Designing a nanobody against the Glu S.griseus protease inhibitor

How does a binder hold a surface where charged and polar side chains are interspersed with small hydrophobic ones? It has to cover the hydrophobic groups while compensating the polar ones for the water they lose. That is the problem at this site on the Glu S.griseus protease inhibitor, a flowering-plant protein. All structures and binding outcomes here are computational estimates, and none has been measured.

Target sequence: MTDVCSDTGKSSWPELVGISGEVAVQIIVRENPKVRSTIVKEGMMVTMDFRCDRVRVWVDKYGIVKDIPQIG

Starting nanobody: QVQLQESGGGTVQPGGSLKLSCSAAPESFSSLESLGWFRQAPGQEREFVAGIYRSSGTTYYADSVKGRFTISRDNAMNAVYLQMNSVKAEDTAVYYCAASDTYVNVDNAEQYDYWGQGTQVTVSS

Computed backbone of the complex, before any changes:
């Protein structure tokens, strides 16, 4: 996979799996001020585009981060 | 599309208090996650004043206003407020309400999608 976002700073947050999605989004936008973030519940439909300024935080039904948050 | 409208501006003496309000239409603030107040004095760049996340209620303040200003929400009134206490001449500016659907870095004006027209606050003796 070609990395087209080389100037965006930190691009992945594997350390946030298993914590509250609410806490995760705040950490993400503080650590990389160039991105904006949303919480996405499992099963929700999202667009299939790619953005260098977006981090989707996928959570389970309890609001806990289930997938590694990353730019995309 | 969201329209933001500020109110409550005016003239206040140094050391006084003023409460600014921001309303949203046709959407309510319940659909807007990041909310902020910014200000701009003549000849200056726009600067962050205070911000709040809808879901967590976490608040942030510029150092220049910390301890004097309070940002808050009122879901029943569908409003966001900026309570300005112990005002100083340096607080004279046009104050703007801003919002985004997503979590943004609250002090980064470029990430906010919706802006009000501004309300003038003048601190004078």
């Amino acid at each position: 996979m070609t990395d087209v976002c080389s100037d965006t700073g930190k691009s992945s947050w594997p350390e946030l799996v298993g914590i509250s999605g609410e806490v995760a989004v705040q950490i993400i936008v503080r650590e990389n001020p160039k991105v904006r973030s949303t919480i996405v519940k499992e099963g929700m439909m999202v667009t299939m585009d790619f953005r260098c300024d977006r981090v989707r935080v996928w959570v389970d039904k309890y609001g806990i981060v289930k997938d590694i948050p990353q730019i995309g | 599309q969201v329209q933001l409208q500020e109110s409550g501006g005016g003239t206040v003496q140094p050391g006084g208090s003023l409460k600014l309000s921001c309303s949203a239409a046709p959407e309510s603030f319940s659909s807007l996650e990041s909310l902020g107040w910014f200000r701009q004095a003549p000849g200056q760049e726009r600067e962050f004043v205070a911000g709040i996340y809808r879901s967590s209620g976490t608040t942030y303040y510029a150092d220049s206003v910390k301890g004097r200003f309070t940002i808050s929400r009122d879901n029943a009134m569908n409003a966001v407020y900026l309570q300005m206490n112990s005002v100083k001449a340096e607080d004279t500016a046009v104050y703007y309400c801003a919002a985004s659907d997503t979590y943004v870095n609250v002090d980064n004006a470029e990430q906010y999608d919706y802006w009000g027209q501004g309300t003038q606050v003048t601190v004078s003796s």

Numbering runs sequentially along each chain, with no antibody scheme. The target site comprises a helix (Glu22, Val25, Gln26, Val29, Arg30), a loop (Pro33, Lys34, Val35) and a strand (Arg36, Ser37, Thr38, Ile39). The nanobody's CDR2 loop meets Gln26, while CDR3 reaches all three elements. Each variant is compared with the baseline, the best design so far, beginning with the starting nanobody.

What happens with glutamate in place of Asp107 and leucine in place of Asn108, both in CDR3? Prediction: a large gain, and this becomes the baseline. Asp107 has no stable partner, whereas the longer glutamate forms a salt bridge with target Arg30. Asn108 only grazes target Pro33, while leucine rests against its nonpolar ring. Binder Thr58 and Tyr60 also settle against Gln26 and Arg30, respectively, although binder Glu33 comes near the like charge of target Glu22. Either mutation, or both, could account for the gain.

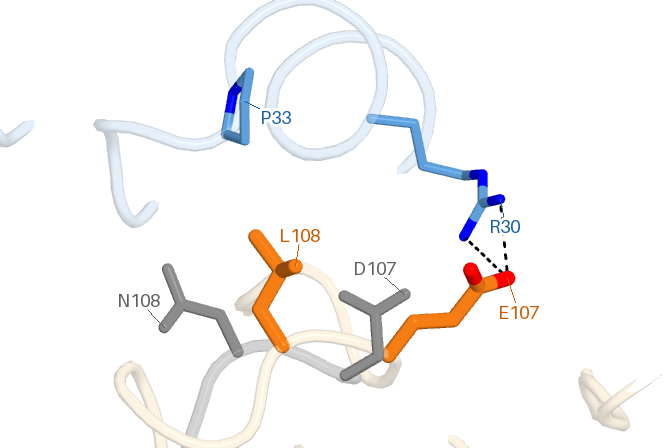
Glutamate in place of Asp107 and leucine in place of Asn108, with old side chains gray, new ones orange, and target Arg30 and Pro33 blue. Each close-up shows one of several predicted models, with close polar atoms joined by dashes; the text follows the consensus of the predictions, so the two can differ.

What does lysine in place of Ser55 do in CDR2? Prediction: a gain, so Lys55 joins the baseline. Serine scarcely reaches target Glu22, but lysine lies against it, and binder Glu33 is no longer close to that acid. No salt bridge appears, so added contact and a friendlier charge environment are the likely reasons.

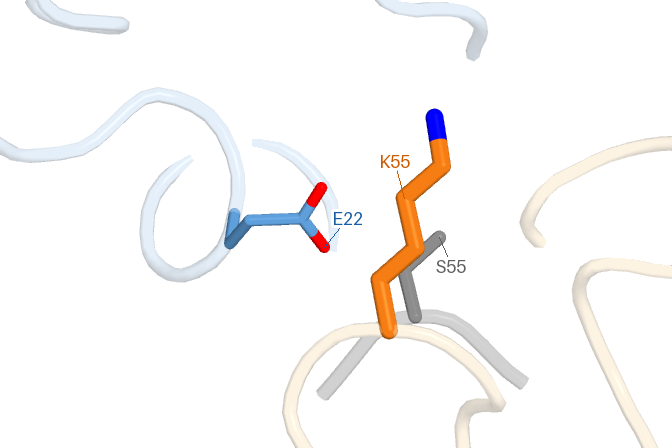
Lysine in place of Ser55, beside target Glu22.

How about glutamine in place of Tyr60 in CDR2, with asparagine in place of Tyr103 in CDR3? Prediction: a large loss. In the baseline, Tyr60 hydrogen-bonds to target Gln26 and leans on Arg30. Tyr103 hydrogen-bonds to target Glu22, covers Val25, Ser37 and Ile39, and pairs its backbone with that of Ser37. With both rings gone, the nanobody cannot be placed reliably, and the two effects cannot be separated.

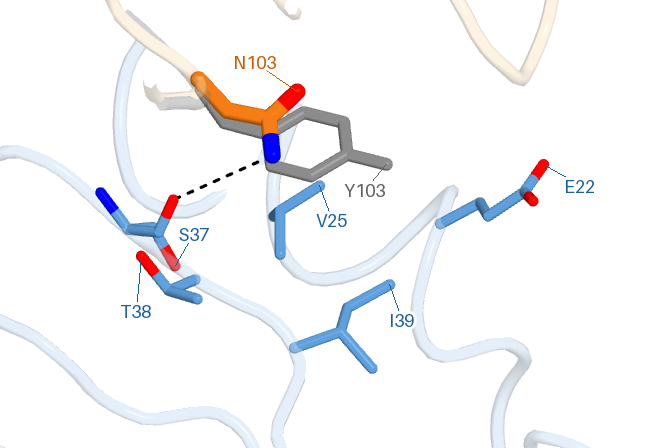
Asparagine in place of Tyr103, with target Glu22, Val25, Ser37, Thr38 and Ile39.

What follows from tyrosine in place of Ser56 in CDR2 and threonine in place of Asp113 in CDR3? Prediction: the loss is large, with no dependable binding geometry. Ser56 normally hydrogen-bonds to target Gln26, and Asp113 forms a salt bridge with Arg36. A bulky ring may crowd the helix, and threonine lacks the charge for a salt bridge, so either could contribute.

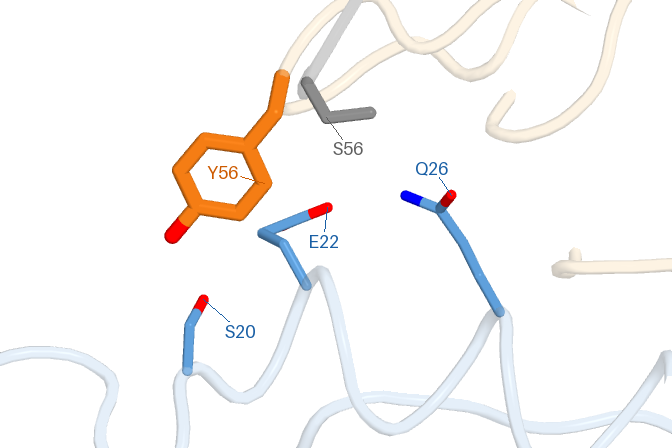
Tyrosine in place of Ser56, laid onto the baseline's pose, with target Ser20, Glu22 and Gln26.

What if asparagine goes in place of both Tyr60 and Asp113? Prediction: little change, and the baseline stays. Asn60 keeps no lasting hold on target Gln26 or Arg30, and Asn113 merely brushes Arg36. Both sets of contacts therefore seem dispensable, perhaps because exposed polar groups are nearly as well served by water. That casts suspicion on positions 103 and 56 in the preceding two variants, though the replacements at 60 and 113 differ there.

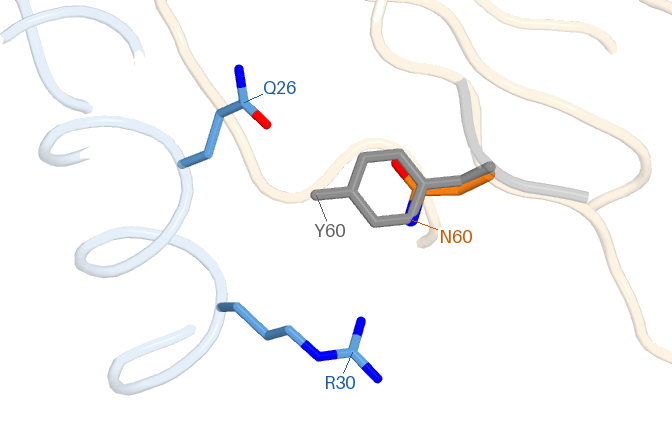
Asparagine in place of Tyr60, near target Gln26 and Arg30.

How does glutamine in place of Tyr60 fare alongside leucine in place of Tyr103? Prediction: a large loss, leaving the binding mode uncertain. Leucine is hydrophobic, which might suit target Val25 and Ile39, but it has neither tyrosine's flat ring nor a hydroxyl for Glu22. The simultaneous removal of Tyr60 from Gln26 and Arg30 again clouds the cause.

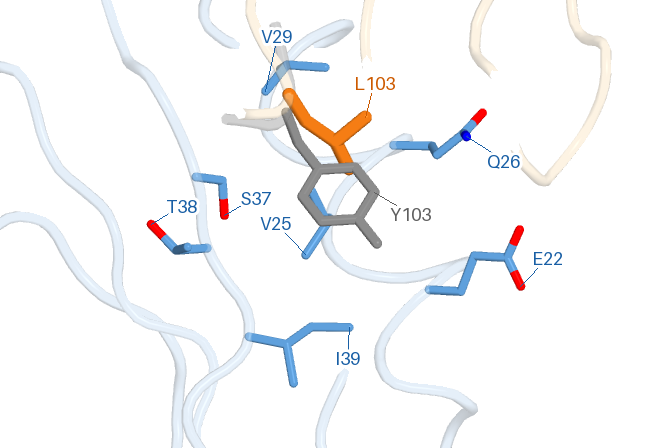
Leucine in place of Tyr103, with target Glu22, Val25, Gln26, Val29, Ser37, Thr38 and Ile39.

What comes of serine in place of Lys55, together with serine in place of Asn105 in CDR3? Prediction: this pair brings a large loss. Position 55 returns to faint contact with target Glu22, while position 105 trades glancing contact with Val29 and Arg30 for a seat against Pro33. Binder Thr102 also loses a hydrogen bond to Arg36, and Tyr103 loses touch with Ile39. Undoing the helpful lysine plausibly explains part of the drop.

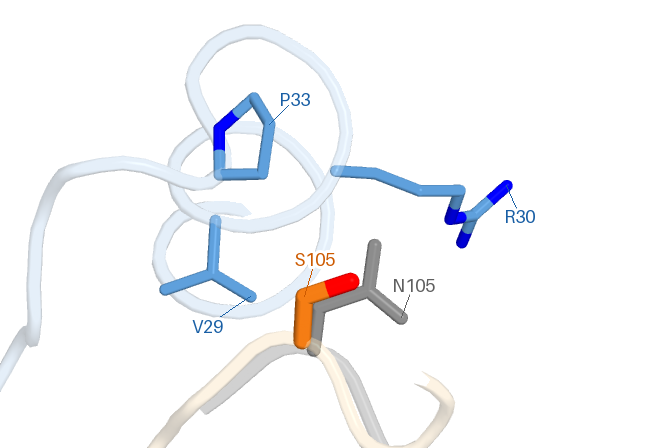
Serine in place of Asn105, with target Val29, Arg30 and Pro33.

Does isoleucine in place of Leu108 make a difference? Prediction: essentially none, so leucine stays. Both isomers sit against target Pro33, which suggests that this contact is insensitive to where the side chain branches.

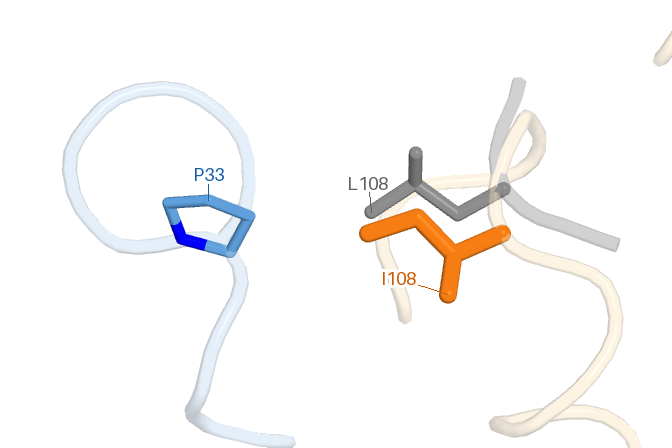
Isoleucine in place of Leu108, next to target Pro33.

What is the effect of serine in place of Tyr103? Prediction: a large loss, from this mutation alone. No trustworthy arrangement of the complex emerges. Serine retains a hydroxyl, but is probably too short to carry it to target Glu22 or to cover Val25 and Ile39.

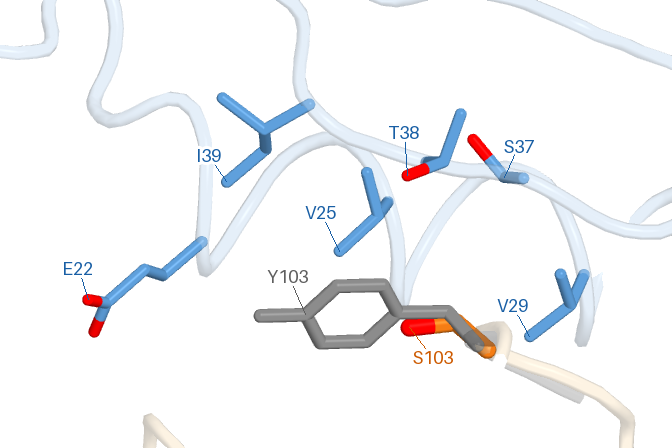
Serine in place of Tyr103, with target Glu22, Val25, Val29, Ser37, Thr38 and Ile39.

And leucine in place of Tyr103 by itself? Prediction: again a large loss, with the nanobody's position unresolved. Tyr60 is intact this time, so leucine is sufficient for the drop. Hydrophobic bulk apparently cannot replace a ring that spans target Val25 and Ile39 while offering a hydrogen bond to Glu22.

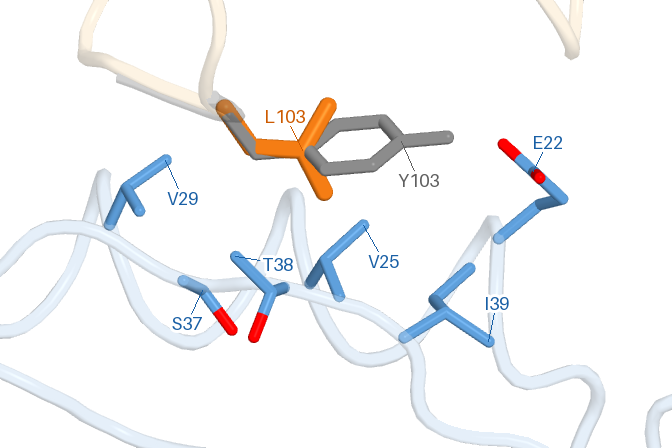
Leucine in place of Tyr103, laid onto the baseline's pose, with target Glu22, Val25, Val29, Ser37, Thr38 and Ile39.

What does serine in place of Asn105 do on its own? Prediction: no appreciable change, and Asn105 is kept. Serine again shifts the contact from target Val29 and Arg30 to Pro33, and binder Tyr103 again parts from Ile39. Since this is tolerated, the earlier loss with two serines probably stems from removing Lys55, alone or in combination with this mutation.

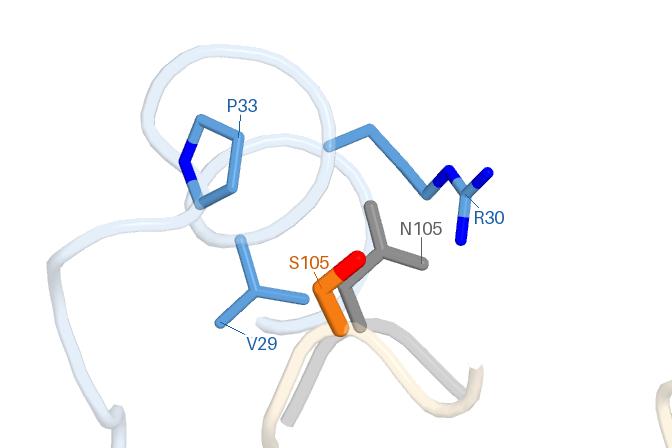
Serine in place of Asn105, near target Val29, Arg30 and Pro33.

How does the design respond to glutamine in place of Leu108? Prediction: about level, so the baseline stands. Glutamine still lies against target Pro33, and binder Asn105 now does too. Its methylene groups may stand in for leucine's, suggesting that position 108 need not be strictly hydrophobic.

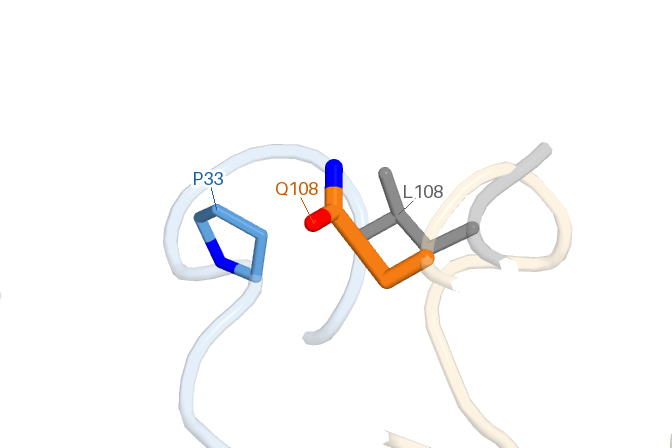
Glutamine in place of Leu108, beside target Pro33.

What about aspartate in place of Tyr103? Prediction: a large loss, without a credible docked structure. Aspartate gives up the ring over target Val25 and Ile39 and could bring negative charge toward Glu22. Since neutral replacements also fare badly, the missing tyrosine is a likelier common cause than repulsion.

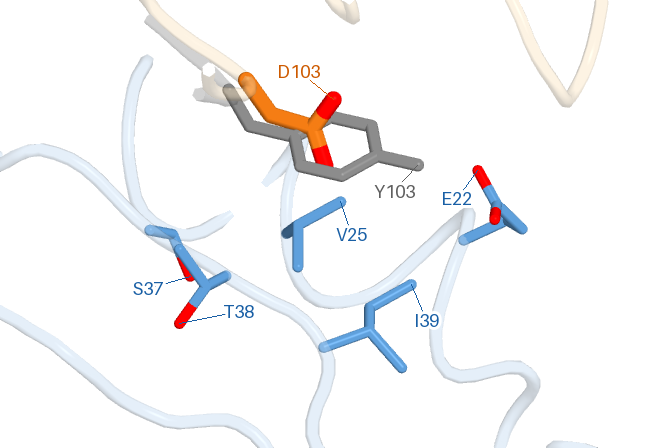
Aspartate in place of Tyr103, laid onto the baseline's pose, with target Glu22, Val25, Ser37, Thr38 and Ile39.

Where do asparagine in place of Tyr53 and histidine in place of Thr58, both in CDR2, lead? Prediction: to a large loss, and an ill-defined complex. Both original residues press against target Gln26, and Thr58 also hydrogen-bonds to it. Shrinking one while enlarging the other may spoil the fit around that glutamine, but neither mutation is isolated here.

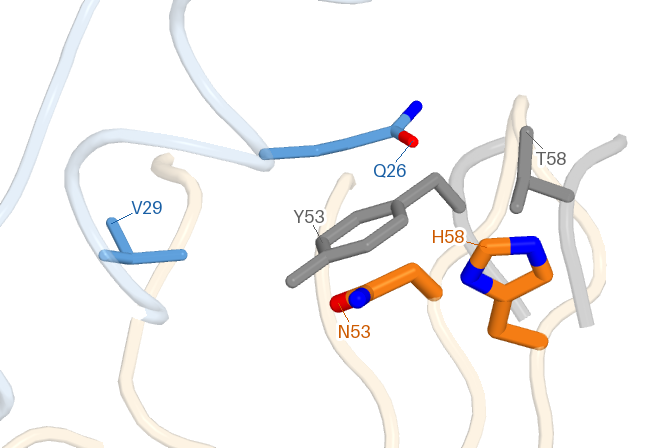
Asparagine in place of Tyr53 and histidine in place of Thr58, with target Gln26 and Val29.

What changes with lysine in place of Gln111 in CDR3? Prediction: a gain, and Lys111 is carried forward. Glutamine hydrogen-bonds to the backbone of target Pro33, whereas lysine bonds to the backbone of Lys34 and lies along that residue. The hydrogen bond from the binder's backbone to Arg36 survives, and binder Asn105 gains contact with Pro33. Lysine's reach probably lets its amino group find a backbone carbonyl, even on this positively charged stretch.

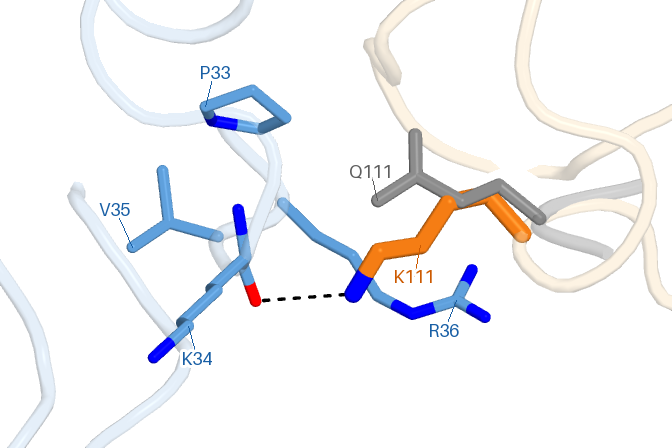
Lysine in place of Gln111, with target Pro33, Lys34, Val35 and Arg36.

What results from phenylalanine in place of Ser100 and glutamine in place of Asp113, both in CDR3? Prediction: a loss. Ser100's hydrogen bond to target Arg36 gives way to contact through the ring, and Gln113 finds no lasting replacement for the salt bridge. Binder Tyr103 also leaves Ile39, while Lys111 stops resting on Lys34 and loses its backbone bond to Arg36. The ring may displace CDR3, or Arg36 may miss having both polar partners at once.

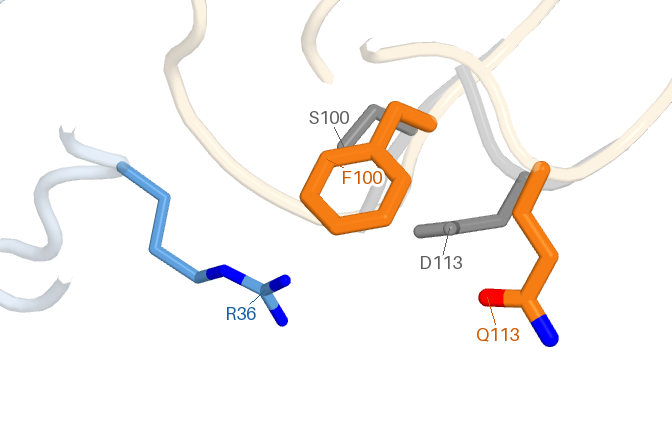
Phenylalanine in place of Ser100 and glutamine in place of Asp113, around target Arg36.

How does threonine in place of Tyr53 turn out? Prediction: a large loss. Threonine still contacts target Gln26, and binder Tyr60 even regains a hydrogen bond to it, so the contacts do not explain the result. The larger ring may fill space or support the loop's shape, which would also fit the loss in the variant with Asn53.

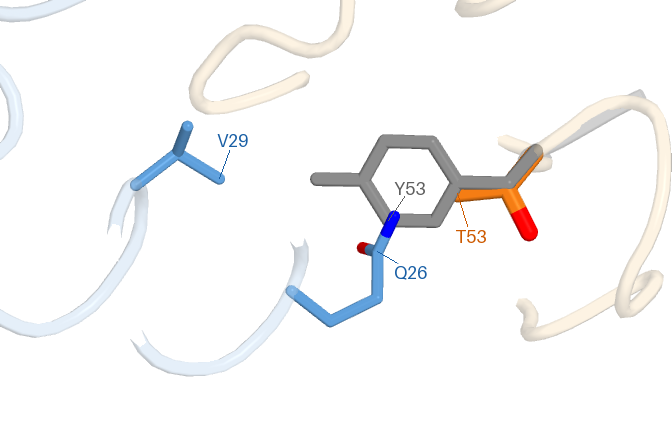
Threonine in place of Tyr53, with target Gln26 and Val29.

The best design overall carries Lys55, Glu107, Leu108 and Lys111. It shows a large predicted gain over the starting nanobody, and its interface is modelled with confidence.

Final nanobody: QVQLQESGGGTVQPGGSLKLSCSAAPESFSSLESLGWFRQAPGQEREFVAGIYRKSGTTYYADSVKGRFTISRDNAMNAVYLQMNSVKAEDTAVYYCAASDTYVNVELAEKYDYWGQGTQVTVSS

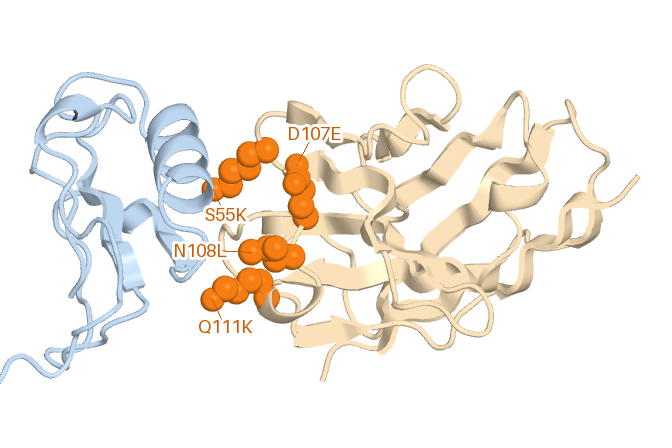
The final complex, with the target pale blue, the binder pale orange, and side chains that differ from the start as orange spheres.

What, then, does this target want from a binder? The predictions favor tyrosine at binder position 103, spanning the target's helix and strand with its ring on Val25 and Ile39 and a hydrogen bond to Glu22. They also favor tyrosine at 53 against target Gln26, with small hydroxyl residues at 56 and 58, although those two are changed only in pairs with other mutations. Lysine suits position 55 beside target Glu22 and position 111 beside the Lys34 backbone. Glutamate at 107 for target Arg30 and leucine at 108 for Pro33 are favored together, with isoleucine or glutamine serving about equally at 108.

Position 105 tolerates serine, and positions 60 and 113 jointly tolerate asparagine. The predictions argue against smaller replacements for Tyr53 or Tyr103, giving up Lys55, and removing Ser100 and Asp113 from target Arg36 together. Less certainly, they warn against bulky side chains at 56 and 58.